Mutating a minibinder against a response regulator

The starting design is a helical minibinder of 87 residues that rests its first and fourth helices against a response regulator from Desulfocurvibacter africanus, a protein with a CheY-like receiver domain and a winged-helix DNA-binding domain. All structures and outcomes here come from computation, not from experiment.

The target sequence, which may cover just one domain: MSDKPVCFVIEDEPIYVAIITEVLEKMNYQTVAAHSEKEAMSLLPRIDPALIVVDMHLHGRPRGLEIIRIIRGRSKRLGSVPIIGVSAADLCDLRPAGGNAEMNAFVSKLHLVQGLAEAVQKVA

The starting binder: MDEDLLRDIAELFAMIEAVIESGSNKQEVIKERIKEIKEEYGDEYKEQFDDLLKMVDDKDMTKEQWKKLRKKVRSFARRVLRRYRKQ

Helix 1 supplies most of the interface. Its Leu6, Ile9 and Ala10 gather around target Ile15, while its Ala10, Phe13, Ala14 and Glu17 meet target Tyr16, and its Glu11, Ala14 and Met15 lie against target Leu110 in a loop. Near the start of the helix, binder Glu3 and Arg7 form salt bridges with target Lys26 and Glu22, respectively. From helix 4, Arg74 and Arg78 pair with target Glu13, Ala77 and Leu81 cover target Ile15 and Pro14, and Tyr84 hydrogen bonds to target Glu22. Each step mutates the template, meaning the best design so far.

The first step, Ala10Lys/Ala18Val, makes the design far less likely to bind, by the model. In the template, binder Ala10 sits against target Ile15 and Tyr16, and binder Ala18 grazes target Ala88. The variant cannot be placed reliably, so there are no new contacts to read. A long, charged lysine plausibly fits poorly where a methyl group meets nonpolar surface, but the valine may share the blame. Neither mutation is kept.

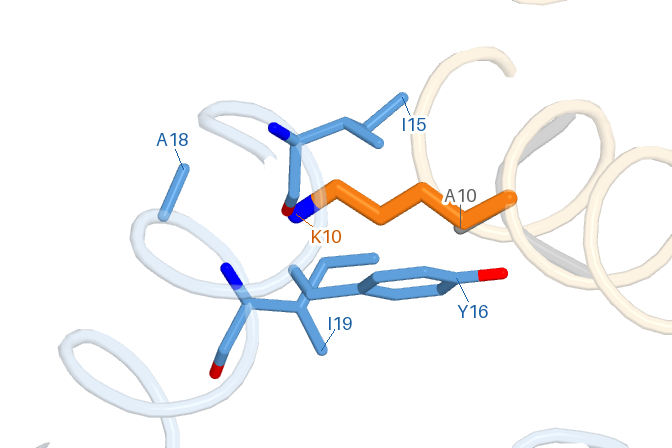
Ala10Lys, with the variant laid onto the earlier pose, showing the old side chain in gray, the new one in orange and target Ile15, Tyr16, Ala18 and Ile19 in blue. Here and below, any dashes link polar atoms that lie close in one sampled model; the discussion ignores those that don't recur across predictions.

With Glu17Leu, the model finds binding more likely. The binder's glutamate hydrogen bonds to target Tyr16, whereas the leucine only brushes that tyrosine and target Ala88. Elsewhere, binder Ala10 gains a backbone hydrogen bond to target Tyr16, and binder Glu21 settles against target His57. My inference is that holding a carboxylate partly out of water here costs more than its hydrogen bond repays. This variant becomes the template.

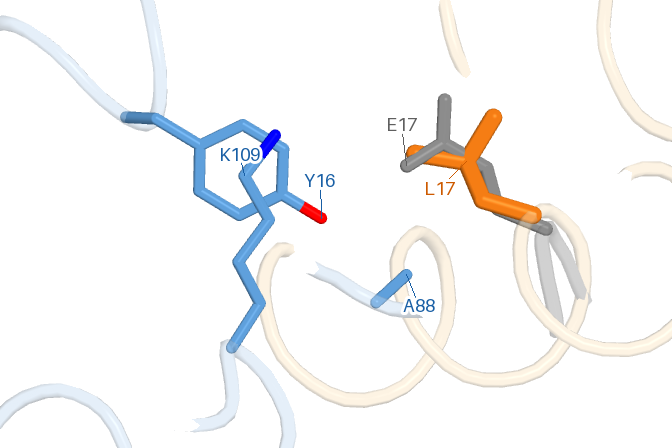
Glu17Leu beside target Tyr16, Ala88 and Lys109.

Arg7Ile/Met15Leu, added to that template, raises the predicted likelihood of binding. Binder Arg7 leans on target Val113 but brings its positive charge near target Lys26; isoleucine keeps the valine contact without the charge. Binder Leu15 lies against target Leu110 as the methionine does, and binder Glu11 regains a contact with that same leucine. Relief of repulsion and a less flexible side chain at position 15 could both help, though their effects cannot be separated. Both mutations join Glu17Leu in the template.

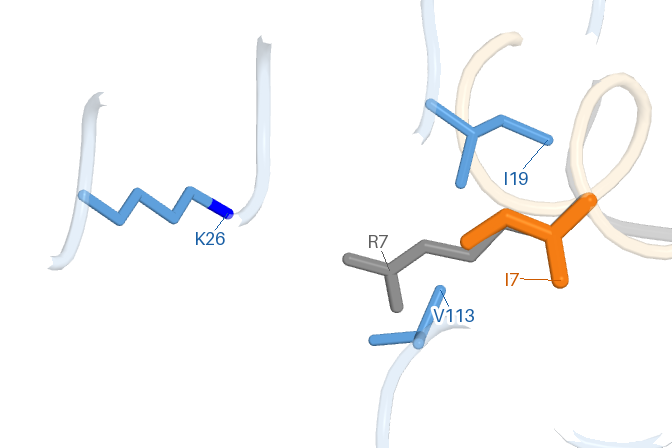
Arg7Ile with target Ile19, Lys26 and Val113.

Ser22Ala leaves the design about as likely to bind, by the model. The binder's serine has no consistent partner on the target, and the alanine only skims target Ala89 and Asp93. The position seems too peripheral for the loss of a hydroxyl to matter, and the template keeps its serine.

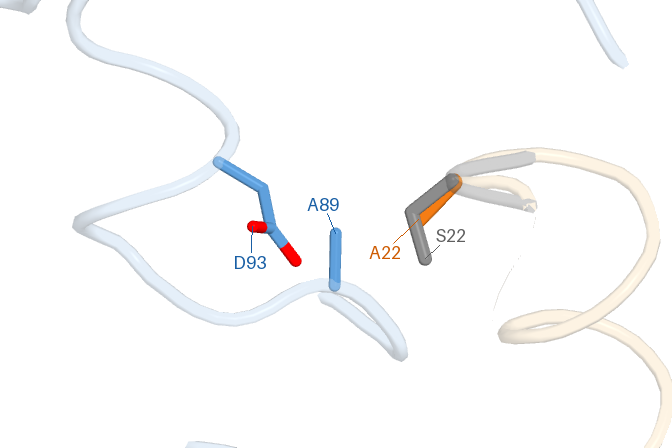
Ser22Ala near target Ala89 and Asp93.

Next comes Ile7Leu/Phe13Trp, which the model judges much less likely to bind. In the template, binder Ile7 touches target Val113, and binder Phe13 lies against target Glu13 and Tyr16. No trustworthy arrangement emerges for the variant. The larger indole may not fit the space that the phenyl ring occupies, although the altered branching at position 7 could also contribute. The pair is dropped.

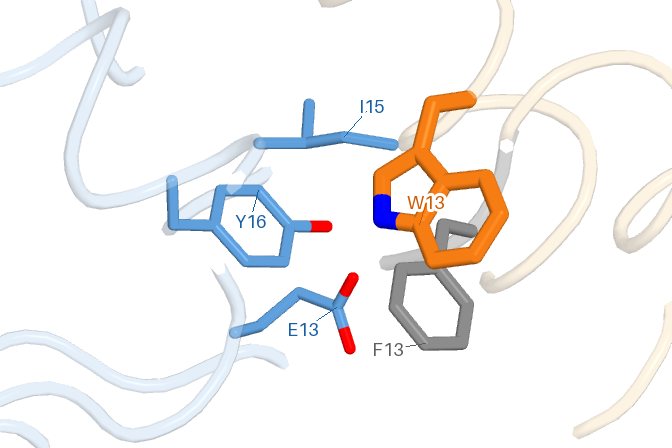
Phe13Trp with target Glu13, Ile15 and Tyr16.

After Ile7Met/Glu11Ile, predicted binding is far less likely. The binder sits differently: its residue 7 moves from target Val113 to Glu22, and its residue 11 leaves target Leu110 for Ile19 and Val113. Binder Ala14 now presses on target Ile15 and Tyr16, and binder Leu17 reaches target Glu13, but binder Leu6 and Ile9 both lose target Ile15. The new hydrophobic side chains may favor another alignment of the helix at the expense of the original packing. The template stands.

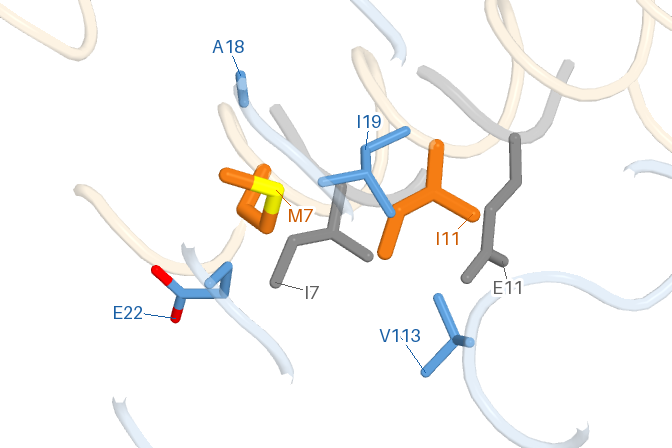
Glu11Ile and Ile7Met, with the old binder laid onto the new pose, beside target Ala18, Ile19, Glu22 and Val113.

Ala10Ile on its own sharply lowers the modelled likelihood of binding. The isoleucine keeps the backbone hydrogen bond to target Tyr16, but rests on target Ile19 in place of Ile15 and Tyr16. Although binder Leu17 gains contact with target Tyr16, binder Leu6 loses target Ile15 and binder Ile7 loses target Val113. Taken with the earlier lysine variant, this suggests that the position has little room even for a nonpolar side chain. Alanine stays.

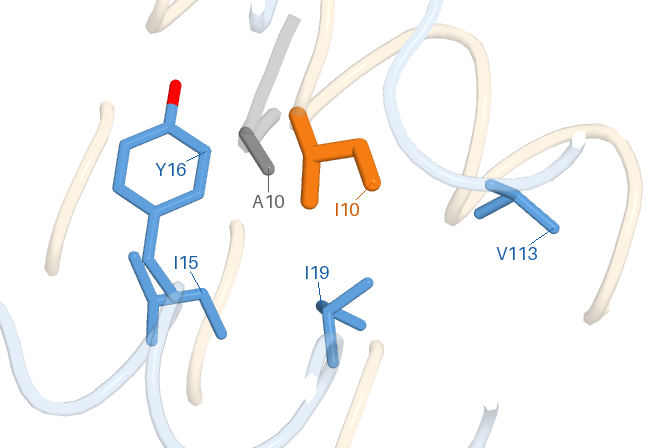
Ala10Ile among target Ile15, Tyr16, Ile19 and Val113.

The Phe13Asn variant is much less likely to bind, according to the model. Asparagine hydrogen bonds to target Glu13 and Tyr16, the same residues that the phenyl ring covers. Binder Leu17 gains target Ala88 and binder Arg70 pairs with target Glu13, while binder Arg74 loses its packing against that glutamate and binder Arg78 its salt bridge. The new polar bonds apparently cannot replace a broad aromatic surface, perhaps because water offers those groups equally good partners. The template retains phenylalanine.

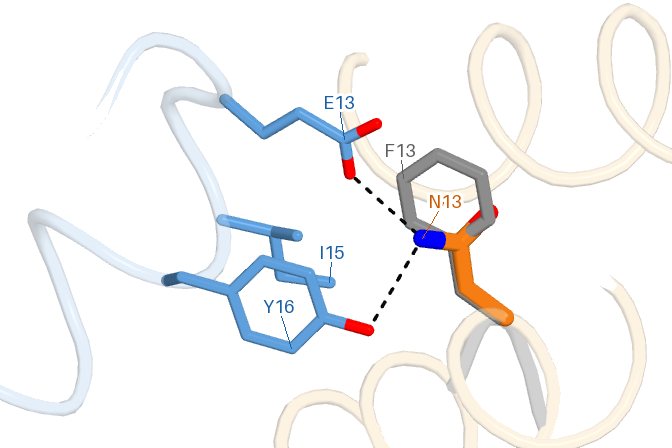
Phe13Asn with target Glu13, Ile15 and Tyr16.

For Glu11Ile/Asp43Lys, the model makes binding far less likely. Where binder Glu11 rests on target Leu110, the isoleucine makes only glancing contact with target Lys109 and Leu110. Binder position 43, in helix 3, has no lasting contact with the target as either residue. Binder Ala14 also loses target Leu110, and target Glu13 loses its packing with binder Arg74 and its salt bridge with binder Arg78. Both helices seem to loosen, but this step alone cannot say which mutation is responsible. Neither is carried forward.

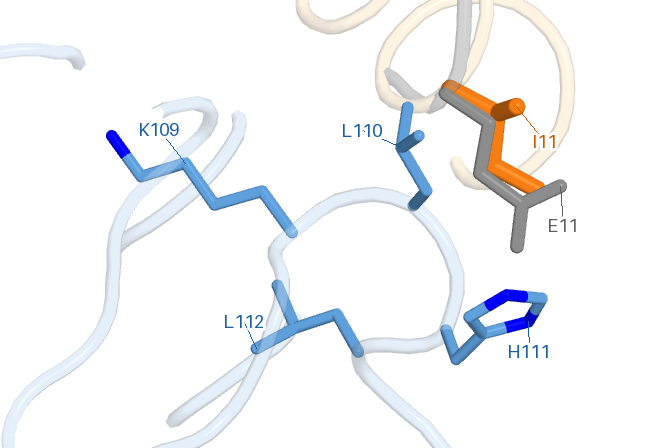
Glu11Ile, from Glu11Ile/Asp43Lys, with target Lys109, Leu110, His111 and Leu112.

Glu11Ile/Val19Arg gives essentially no change in the predicted likelihood of binding. Here the isoleucine preserves the contact with target Leu110, while binder Ala14 exchanges that leucine for target Ala88. Binder position 19 does not consistently engage the target before or after. The contacts look like an even trade, and the template is unchanged.

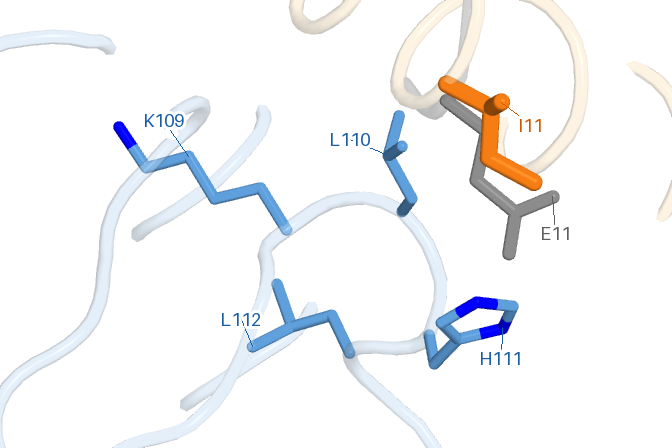
Glu11Ile, from Glu11Ile/Val19Arg, with target Lys109, Leu110, His111 and Leu112.

Glu11Ile alone is far less likely to bind, by the model. The binder changes position, its residue 11 loses target Leu110 without finding another steady partner, and its Leu6, Ile9 and Ala10 all come away from target Ile15. Isoleucine here seems to make the seating of the helix unreliable without ruling it out; glutamate may suit the site because its stem can touch the leucine while its charge stays in water. The contacts do not explain why adding Val19Arg offsets the damage. The binder keeps Glu11.

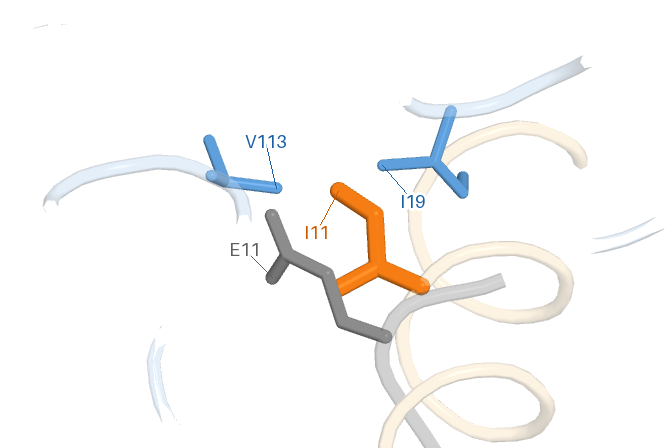
Glu11Ile, with the old binder laid onto the new pose, near target Ile19 and Val113.

The charge reversal Glu3Arg makes binding neither more nor less likely in the model. Binder Glu3 forms a salt bridge with target Lys26 while sitting near the negative target Glu22. Arginine mirrors this, lying along that glutamate and pairing with it while approaching the positive lysine. Either charge meets both attraction and repulsion, which probably explains the tie. The mutation is not adopted.

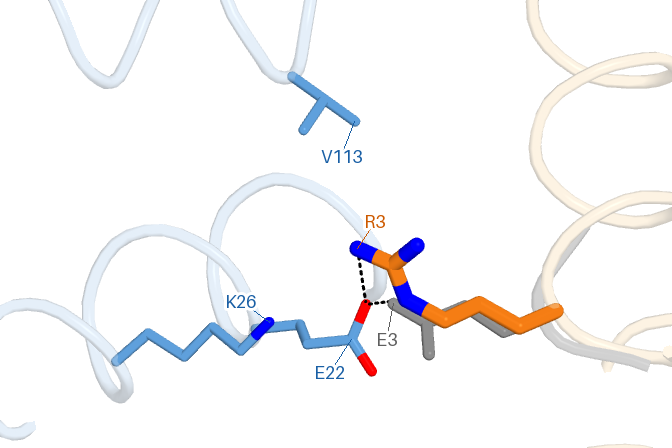
Glu3Arg with target Glu22, Lys26 and Val113.

Shortening the same residue, Glu3Asp, leaves the computed chance of binding about level. Aspartate gives up the salt bridge to target Lys26 but also escapes target Glu22, and binder Met1 comes to rest on target Ile19 and Glu22. The net contribution of position 3 therefore looks small, and the template stays as it is.

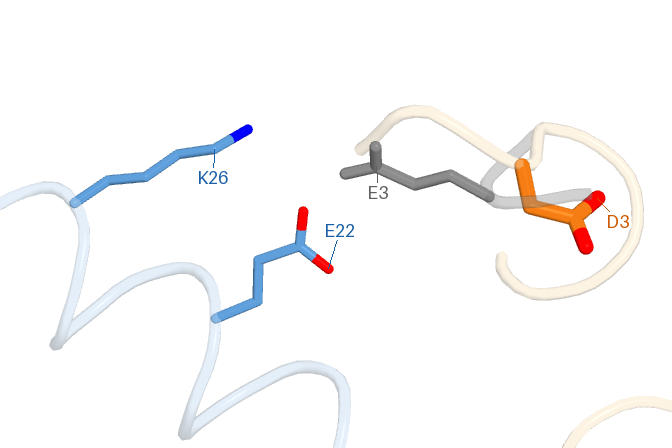
Glu3Asp near target Glu22 and Lys26.

In helix 4, Arg78Val yields a design that the model finds about as likely to bind as the template. The salt bridge to target Glu13 disappears, and valine puts no stable contact in its place. That bridge appears dispensable, possibly because binder Arg74 already pairs with the same glutamate. With nothing gained, the arginine remains.

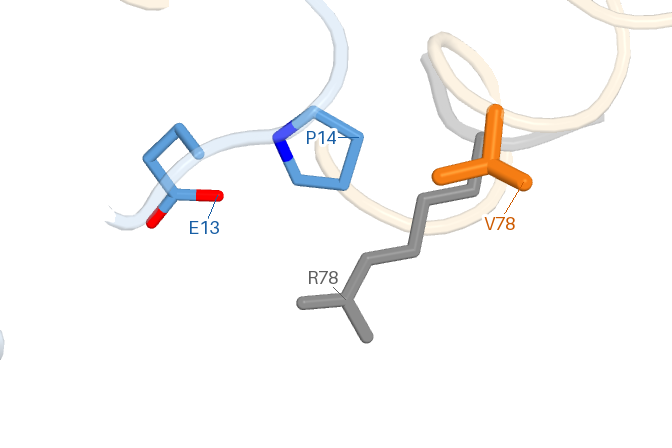
Arg78Val with target Glu13 and Pro14.

Glu3Tyr/Arg74His is less likely to bind, by the model. The tyrosine lies against target Glu22 and gives up the salt bridge to target Lys26. The histidine offers target Glu13 a hydrogen bond where the arginine provides both packing and a salt bridge. Binder Leu6 gains target Ile19, but binder Arg78 loses its bridge to target Glu13 and binder Leu81 loses its contact with target Ala18. Since position 3 tolerates other changes, I suspect the weakened pairing with target Glu13, although neither mutation is tested alone. Both are discarded.

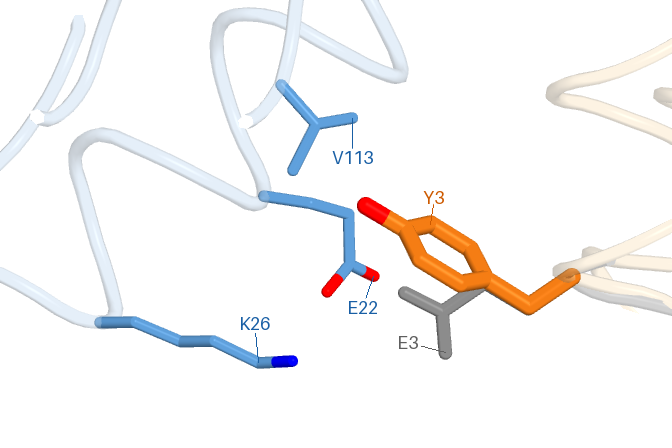
Glu3Tyr with target Glu22, Lys26 and Val113.

With Ala14Gln/Ala77Glu, binding becomes far less likely in the prediction. In the template, binder Ala14 makes a backbone hydrogen bond to target Tyr16 and fits against target Lys109 and Leu110, while binder Ala77 touches target Ile15. The model finds no dependable placement for the variant. Both mutations put longer, polar side chains at close contacts, so crowding or buried polarity at either could be the cause. The template keeps both alanines.

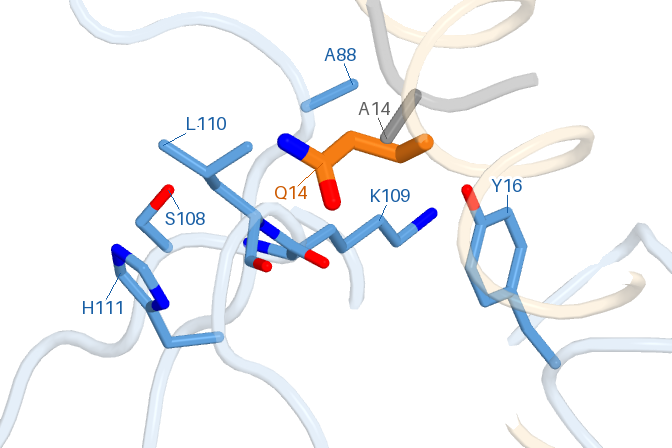
Ala14Gln among target Tyr16, Ala88, Ser108, Lys109, Leu110 and His111.

The best design overall is Arg7Ile/Met15Leu/Glu17Leu. By the model it is far more likely to bind than the starting design, and its interface is predicted with confidence.

Its sequence: MDEDLLIDIAELFALILAVIESGSNKQEVIKERIKEIKEEYGDEYKEQFDDLLKMVDDKDMTKEQWKKLRKKVRSFARRVLRRYRKQ

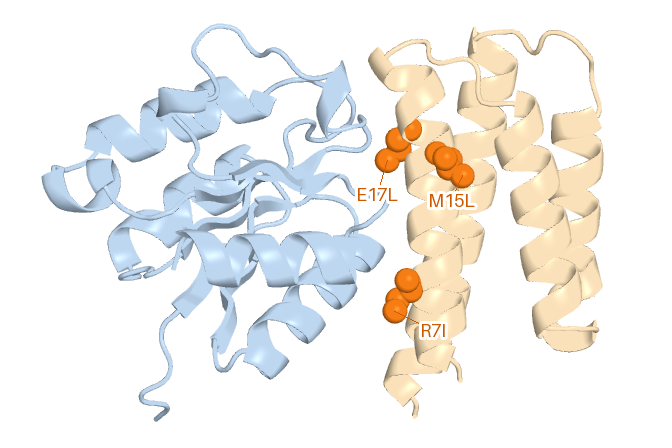
The whole final complex, with the target in pale blue, the binder in pale orange and the side chains that differ from the start as orange spheres.

For this target, the predictions favor a mostly nonpolar helical face fitted closely around target Ile15, Tyr16, Leu110 and Val113. At its center they favor a small alanine at binder position 10 and a phenyl ring at 13, with binder Leu6 and Ile9 holding target Ile15. Alanines at binder positions 14 and 77 also look worth preserving, though they are tested only together. Leucine is preferred to glutamate at 17, and isoleucine at 7 with leucine at 15 is favored as a pair. Some charge is worth keeping: glutamate is a safer choice than isoleucine at binder position 11, and binder Arg74 is probably the important partner for target Glu13. Binder positions 3, 22 and 78 accept the single changes tried without benefit. The predictions argue against adding bulk at the closely packed alanines, trading the aromatic contact for hydrogen bonds, and introducing hydrophobic side chains that draw helix 1 out of its fit around target Ile15.